Nanobody design against COX assembly mitochondrial protein

The starting design is a nanobody that sits side-on against a largely helical surface of COX assembly mitochondrial protein from jawed vertebrates, using its framework as well as its three CDR loops. All structures and binding effects described here are computed, and none has been measured.

Target sequence: MEPPPGTAEEPELRHVEKDVLIPKIMREKARELCSDKVQAFTKCCQESGFLMIVKCQQENAALKECLTTYYNDPAFYEECKIEYLKEREEFRATGIPAKQRQQKLPTSM

Starting nanobody: EVQLVESGGGLVQPGGSLRLSCAASGGTISDSNMGWFRQAPGKEREFVAAILVSFEVTAYADSVKGRFTISADNSKNTAYLQMNSLKPEDTAVYYCAKLDSYGNEDWGQGTLVTVSS

The predicted pose of the binder on its target:
């Protein structure tokens, strides 16, 4: 039996939340967790120039493997979902989107 | 057959901006790396930027970092290079490339960018 609309004040995630917003957090965190491989790929591209297409296949594969491992991990998805829900609750309390709050803090007035 | 068509090149003053487009047909970009390369007269083709499209991971040459941004729009099957704060040294023919996981590479015809006062 499905609950009627409006009786579940803590509803399922909306389509945009599941398909856009949480995956955005996942990509951001995965890039951080795989940062050594991002740097290795970037350095290889810079050093190889045009030849990066051939010379950087190992670095490319290692980077993609690292990212794919996190992106397909259900536990990692749950961690990112929890973070998204925290940001959503903070937005409800402050009226300020997490993206605006979490941008670079001003170092001057 | 995969075809890449660059557009958006032209003449611009130093400090100006251009956005290059690379529209792909005959294959999708979503599972590929997309790259931008450039070649000035008398010089070797050099790496400018790359994006692992599905992961939105980017890499840049040091000479363009902070000024250029590579991006992709899967719905339009198009990669972009936003070029800001252009310098005369950025003058070159810019080439788009698509590299899949199997080592296949496809190149566009190139689009000329001239930065001159």
């Amino acid at each position: 039996m499905e609950p009627p609309p409006g009786t579940a004040e803590e509803p399922e995630l909306r389509h945009v939340e599941k398909d856009v917003l949480i995956p955005k957090i996942m990509r951001e965190k995965a890039r951080e967790l795989c940062s050594d491989k991002v740097q290795a790929f970037t350095k290889c591209c810079q050093e190889s120039g045009f030849l990066m297409i051939v010379k950087c296949q190992q670095e490319n594969a290692a980077l993609k493997e690292c990212l794919t491992t996190y992106y397909n991990d259900p536990a990692f998805y749950e961690e990112c979902k929890i973070e998204y829900l925290k940001e959503r609750e903070e937005f409800r309390a402050t009226g300020i989107p997490a993206k605006q709050r979490q941008q670079k803090l001003p170092t001057s007035m | 057959e995969v075809q890449l068509v660059e557009s958006g090149g032209g003449l611009v003053q130093p400090g100006g901006s251009l956005r290059l487009s690379c529209a792909a047909s005959g294959g999708t970009i979503s599972d590929s790396n997309m790259g931008w390369f450039r070649q000035a007269p008398g010089k070797e083709r050099e790496f400018v930027a790359a994006i692992l499209v599905s992961f939105e991971v980017t890499a840049y040459a040091d000479s363009v970092k902070g000024r250029f941004t590579i991006s992709a729009d899967n719905s339009k099957n198009t990669a972009y290079l936003q070029m800001n704060s252009l310098k005369p040294e950025d003058t070159a023919v810019y080439y788009c490339a698509k590299l899949d996981s199997y080592g296949n590479e496809d190149w566009g015809q190139g689009t000329l960018v001239t930065v001159s006062s």

Residues are numbered sequentially along each chain, not by an antibody scheme. The binder's framework residues Phe37, Arg45, Phe47 and Trp107, with Leu99 and Glu105 of CDR3, cover a hydrophobic target patch around Phe50, Met52 and Ile53. CDR2 lies across target Val38, Phe41, Leu63 and Leu67, and its Glu56 forms a salt bridge with target Arg27. In CDR1, Asn33 hydrogen-bonds to target Asn60 and Lys64.

Each variant makes two substitutions in the incumbent, the best binder so far. Both are dropped unless the variant outperforms it.

What happens with V57L and T58L in CDR2? The predicted loss is large. Val57 rests against target Arg31 and Val38, and Thr58 only grazes target Thr42. The double leucine variant cannot be placed reliably, so contacts cannot show which substitution is responsible.

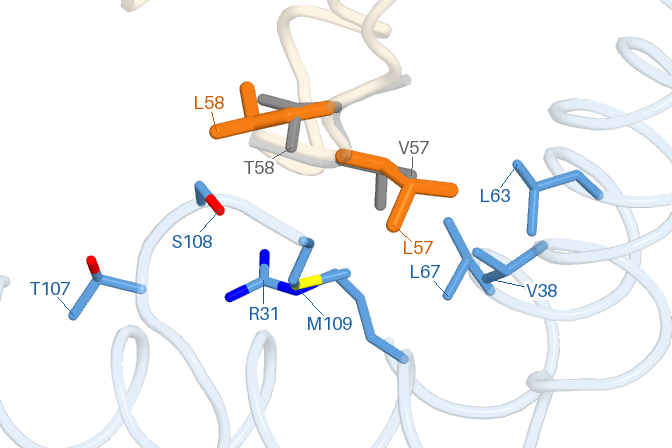
V57L and T58L near target Arg31, Val38 and Leu67, with old side chains in gray, new ones in orange and target residues in blue. Each close-up shows one of several predicted models, with close polar atoms joined by dashes; the text counts only contacts that most of the models share.

How does L52F in CDR2 fare with L99R in CDR3? The variant underperforms by a wide margin in silico. Phe52 trades leucine's contact with target Phe41 for one with Asn60, and binder Asn33 loses its hydrogen bond to target Lys64. Arg99 still meets target Ile53, but brings a charge to a hydrophobic patch. Either substitution could be costly.

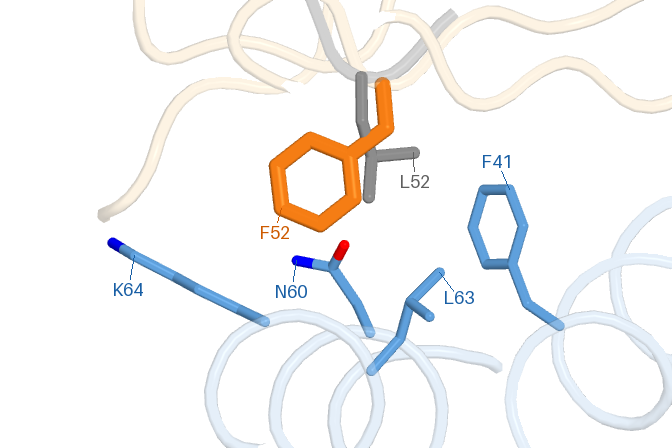
L52F among target Phe41, Asn60, Leu63 and Lys64.

What do L52I and F55M do in CDR2? They are expected to reduce affinity sharply. Leu52 and Phe55 together cover target Phe41, Leu63, Lys64 and Leu67, whereas the variant has no dependable binding geometry. Both replacements are hydrophobic, which suggests that shape also matters here.

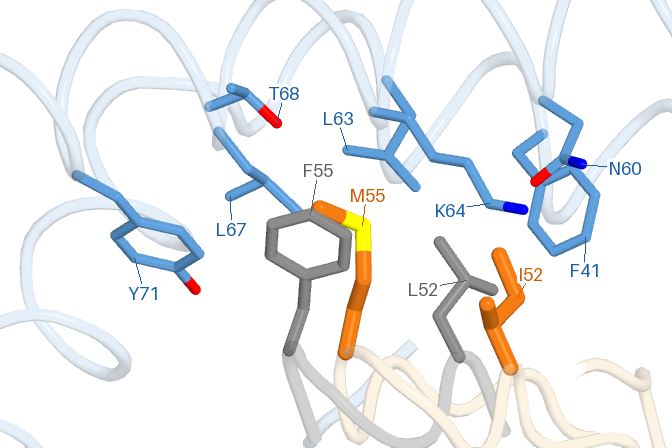
L52I and F55M with target Phe41, Leu63, Lys64 and Leu67.

What about L52N with G103S in CDR3? The predicted effect is negative. Asn52 gives up leucine's hydrophobic contacts and merely brushes target Lys64, while position 103 contributes little contact in either form. Binder Asp100 gains a salt bridge to that lysine, but binder Asn33 and Phe55 lose hold of it, apparently a poor exchange.

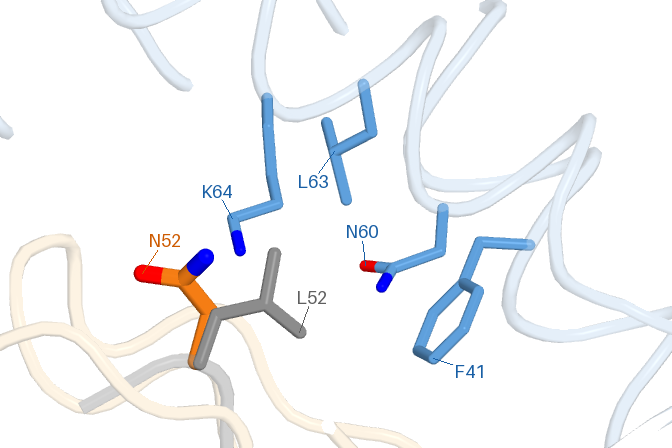
L52N beside target Phe41, Asn60, Leu63 and Lys64.

How does the binder respond to F55L and the CDR3 substitution S101L? The modelled interface deteriorates badly. Phe55 lies against target Lys64 and Leu67, and Ser101 just reaches that lysine. The missing aromatic ring may matter, but the variant's placement is too uncertain to tell.

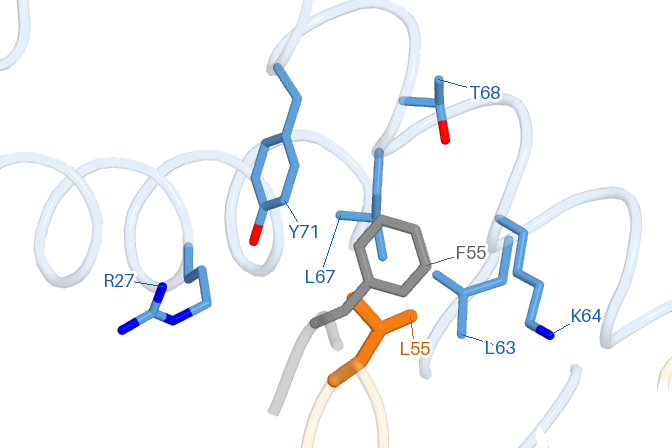
F55L near target Lys64, Leu67, Thr68 and Tyr71.

What comes of N33W in CDR1 and E56G in CDR2? This variant outperforms the incumbent in silico. Trp33 keeps a hydrogen bond to target Asn60, loses the one to Lys64, and takes over target Phe41 and Leu63 from binder Leu52. An indole suits such a mixed site, offering both a broad nonpolar face and a hydrogen-bond donor.

Gly56 gives up the salt bridge to target Arg27. Binder Phe55, however, leaves target Lys64, meets Arg27 and Thr68, and gains a backbone hydrogen bond with target Arg31, perhaps because glycine lets the loop settle differently. The two contributions cannot be separated, and both substitutions are carried forward.

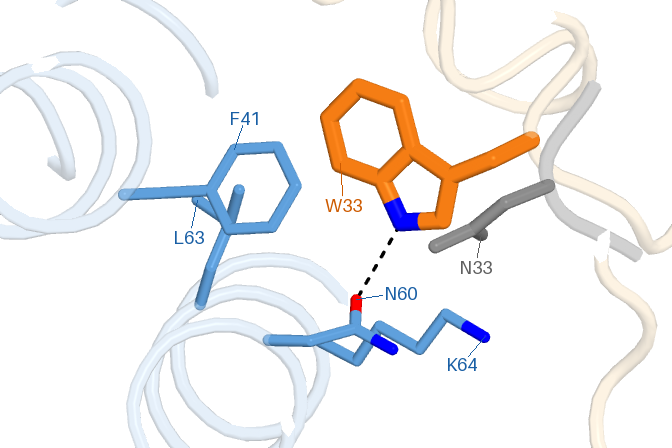
N33W among target Phe41, Asn60, Leu63 and Lys64.

On this new incumbent, what do F55Y and V57I bring? They bring a large predicted loss. Phe55 contacts target Arg27, Leu67, Thr68 and Tyr71, while Val57 fits against target Arg31, Val38 and Leu67. The variant adds only a hydroxyl and a methyl group, yet finds no convincing placement, leaving the cause unresolved.

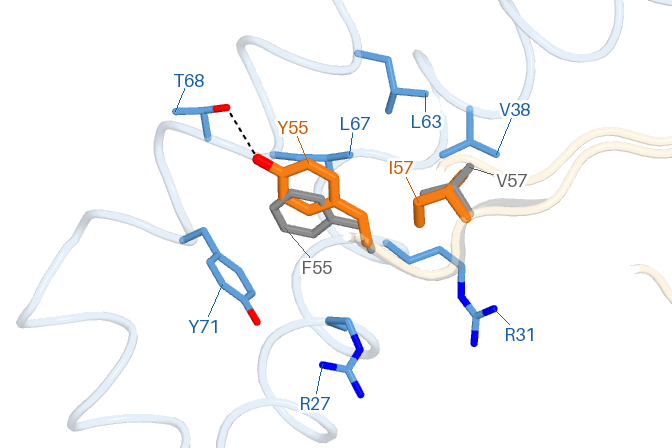
F55Y and V57I with target Arg27, Arg31, Val38, Leu67 and Tyr71.

What if D31P in CDR1 accompanies F55H? Predicted affinity falls steeply. Binder position 31 skims target Lys64 either way, though proline may constrain the loop. His55 keeps target Leu67 and Tyr71 but loses Arg27, Thr68 and the backbone bond with Arg31, so the smaller, more polar ring seems to cover this site less well.

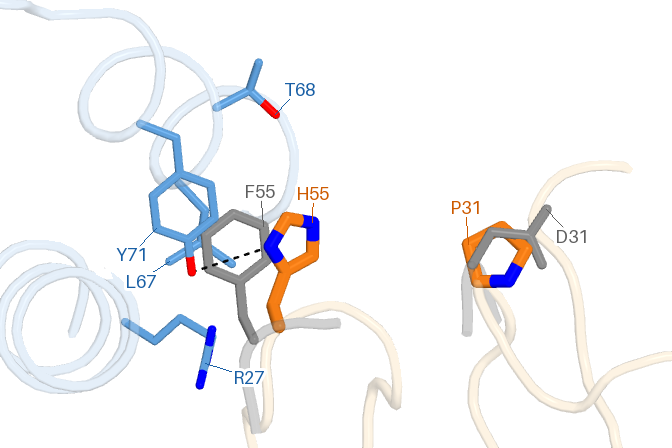
F55H and D31P, shown with target Arg27, Leu67, Thr68 and Tyr71.

How do L52Y and S54T in CDR2 compare? The pair underperforms in silico. Tyr52 adds target Leu67 to leucine's contact with Lys64, and Thr54, like serine, hardly reaches target Arg27. The contacts do not explain the decline.

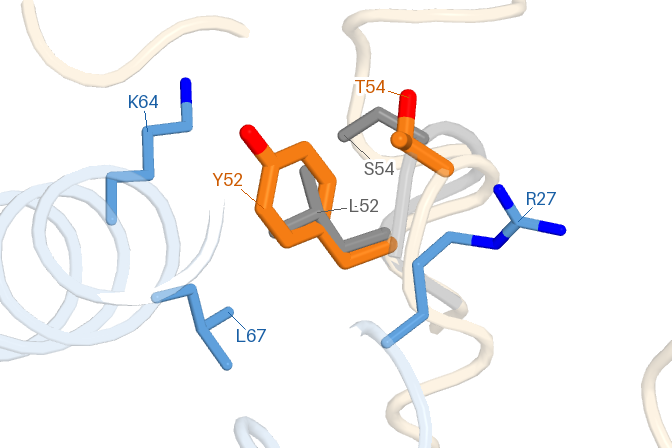
L52Y and S54T near target Arg27, Lys64 and Leu67.

What is the effect of W33T with V57I? The predicted effect is strongly negative. Thr33 still hydrogen-bonds to target Asn60 but no longer reaches Phe41 or Leu63, and binder Phe55 loses target Arg27 and Arg31. Ile57 has the same partners as valine. Losing the indole is a plausible cause, although V57I has now featured in two large predicted losses.

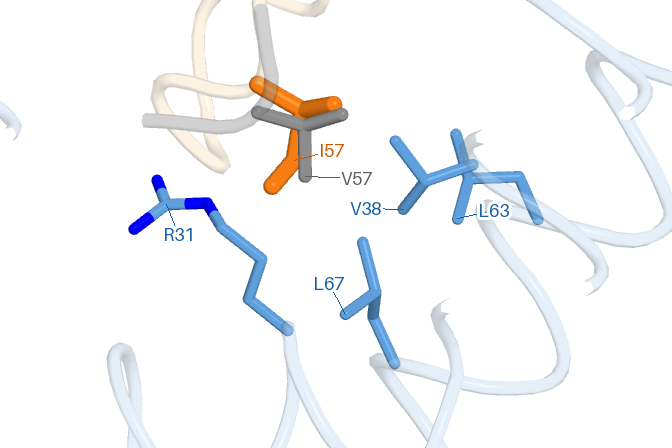
V57I beside target Arg31, Val38, Leu63 and Leu67.

Where do G35Y in CDR1 and F55Y lead? The modelled interface improves, and both substitutions join the incumbent. Gly35 has no consistent target partner, whereas Tyr35 reaches target Met52, whose flexible, sulfur-bearing side chain suits an aromatic neighbor. Target Ile53 gains contact with binder Phe37 and loses it with binder Glu105. Tyr55 keeps phenylalanine's partners except target Thr68. Filling the space at position 35 is an attractive explanation, but no variant isolates it.

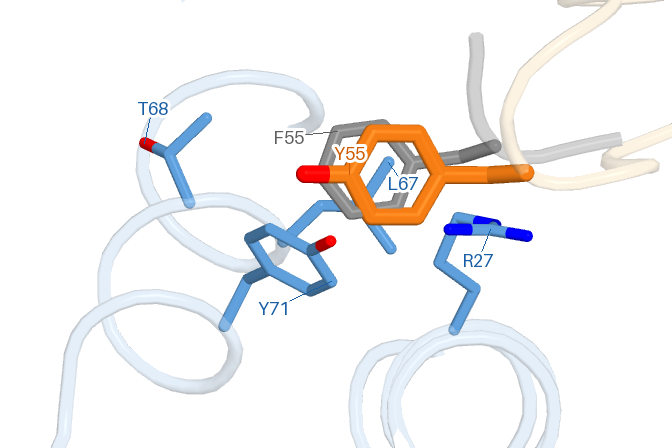
F55Y among target Arg27, Leu67, Thr68 and Tyr71.

What follows from S54G and G56P? The result is a predicted loss. Gly54 preserves serine's backbone hydrogen bond with target Arg27. Pro56 adds contact with target Arg27, Glu28 and Arg31, but binder Tyr55 loses its backbone bond with that last residue. Proline's rigidity may cost more than its extra surface returns.

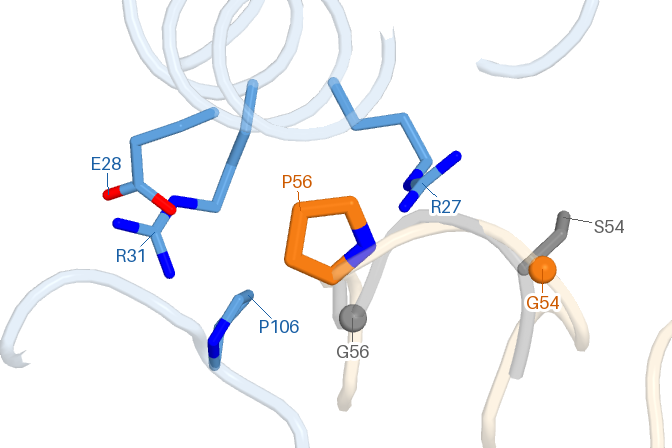
G56P and S54G near target Arg27, Glu28 and Arg31.

What if W33N and Y35G restore the starting CDR1? This is expected to reduce affinity greatly. The rings that meet target Phe41, Leu63 and Met52 are gone, and no trustworthy complex emerges. The two aromatic residues appear important, at least as a pair.

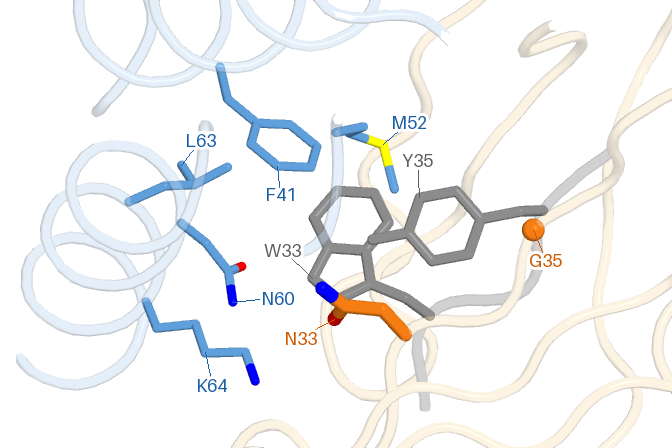
W33N and Y35G with target Phe41, Met52, Asn60 and Leu63.

And W33N combined with Y55S? The variant underperforms heavily in silico. Asn33 hydrogen-bonds to target Asn60 and Lys64 but lacks tryptophan's hydrophobic reach. Ser55 retains only glancing contact with target Arg27, Arg31, Leu67 and Tyr71. Binder Ala50 and Leu52 pick up target Phe41, seemingly too little to replace two rings.

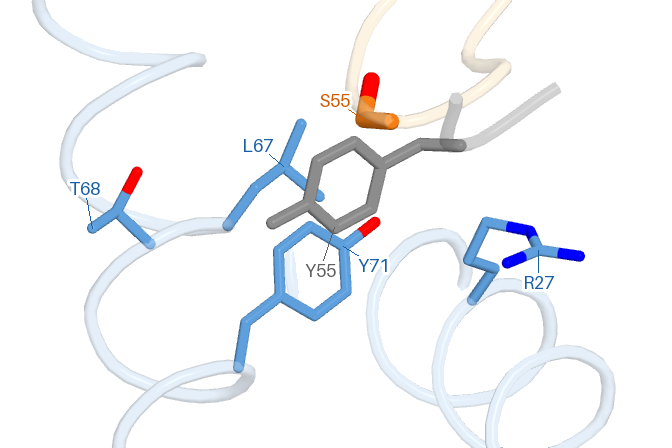
Y55S beside target Arg27, Leu67, Thr68 and Tyr71.

How do Y35H and G56L turn out? The modelled interface deteriorates markedly. His35 still touches target Met52, and Leu56, like glycine, only skirts target Arg31, so the contacts offer no explanation. A more polar ring at 35 or reduced backbone freedom at 56 might contribute.

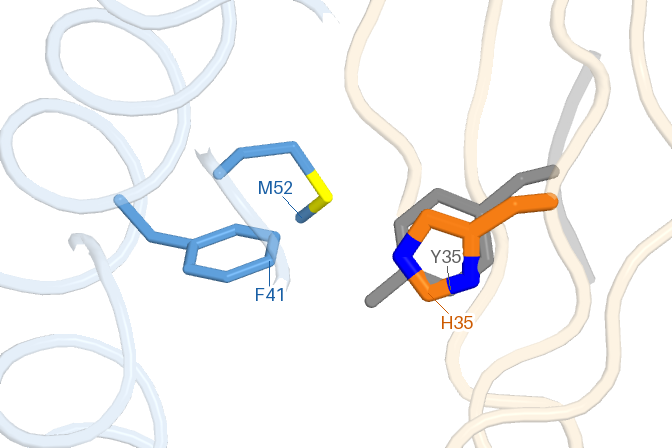
Y35H near target Phe41 and Met52.

What do two glutamates, W33E and G56E, do? Their predicted effect is negative. Glu33 keeps the hydrogen bond to target Asn60 and forms a salt bridge with Lys64, while Glu56 pairs with target Arg27 and makes a backbone bond with Arg31. However, the indole's contacts with target Phe41 and Leu63 vanish, and binder Tyr55 loses both arginines. Charge pairs, which must compete with water, apparently do not make up the difference.

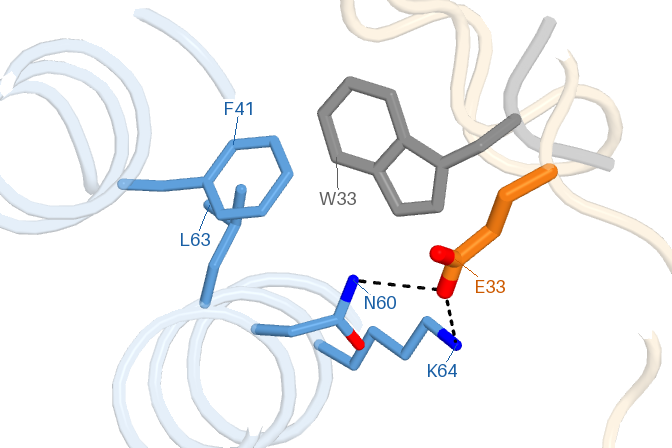
W33E among target Phe41, Asn60, Leu63 and Lys64.

How does G56E fare with V57A? The pair is expected to reduce affinity. Glu56 stays at the fringe of target Arg27 and Arg31 without a salt bridge. Ala57 loses target Val38 and scarcely reaches Arg31 or Leu67, suggesting an underfilled site. Binder Tyr55 gains a hydrogen bond to target Thr68 but parts from Arg27.

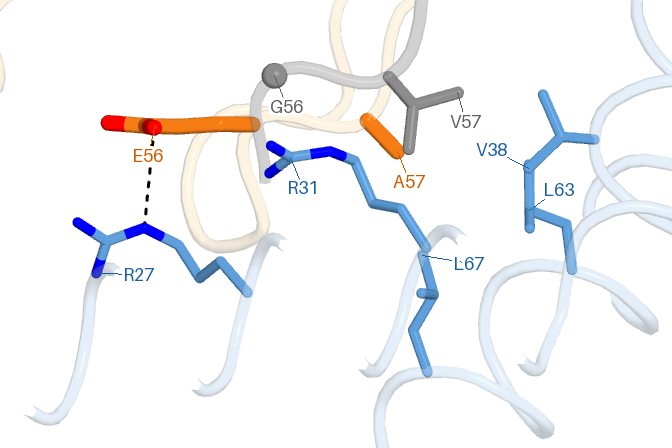
V57A and G56E with target Arg27, Arg31, Val38 and Leu67.

The best design overall carries N33W, G35Y, F55Y and E56G. It far outperforms the starting nanobody in silico, and its interface is predicted with confidence.

Final nanobody: EVQLVESGGGLVQPGGSLRLSCAASGGTISDSWMYWFRQAPGKEREFVAAILVSYGVTAYADSVKGRFTISADNSKNTAYLQMNSLKPEDTAVYYCAKLDSYGNEDWGQGTLVTVSS

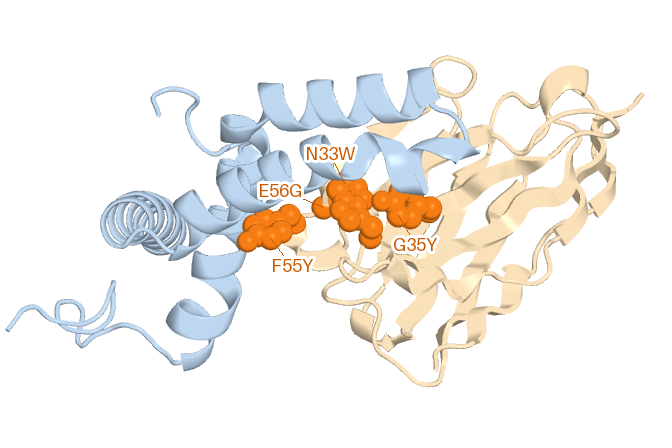
The whole final complex, with the target in pale blue, the binder in pale orange and the side chains that differ from the start as orange spheres.

What does this target want from a binder? The predictions favor large aromatic side chains at three binder positions: Trp33 to cover target Phe41 and Leu63 while bonding to Asn60, Tyr35 to meet target Met52, and tyrosine or phenylalanine at 55 to span target Arg27, Leu67 and Tyr71. In CDR2 they also favor keeping Leu52, a flexible Gly56, and a compact Val57 against target Arg31, Val38 and Leu67. Because the substitutions come in pairs, each single-position preference is an inference.

The rest of the modelled interface is largely inherited. Binder Phe37, Arg45, Phe47, Leu99 and Trp107 enclose the target stretch from Cys45 to Ile53. Binder Ala59 sits against target Phe41 and Thr42, and binder Tyr60 and Asp62 hydrogen-bond to target Gln46.

The predictions argue against shrinking the three aromatic residues, stiffening position 56, resizing Val57, or trading hydrophobic coverage for salt bridges to the target's lysine and arginines.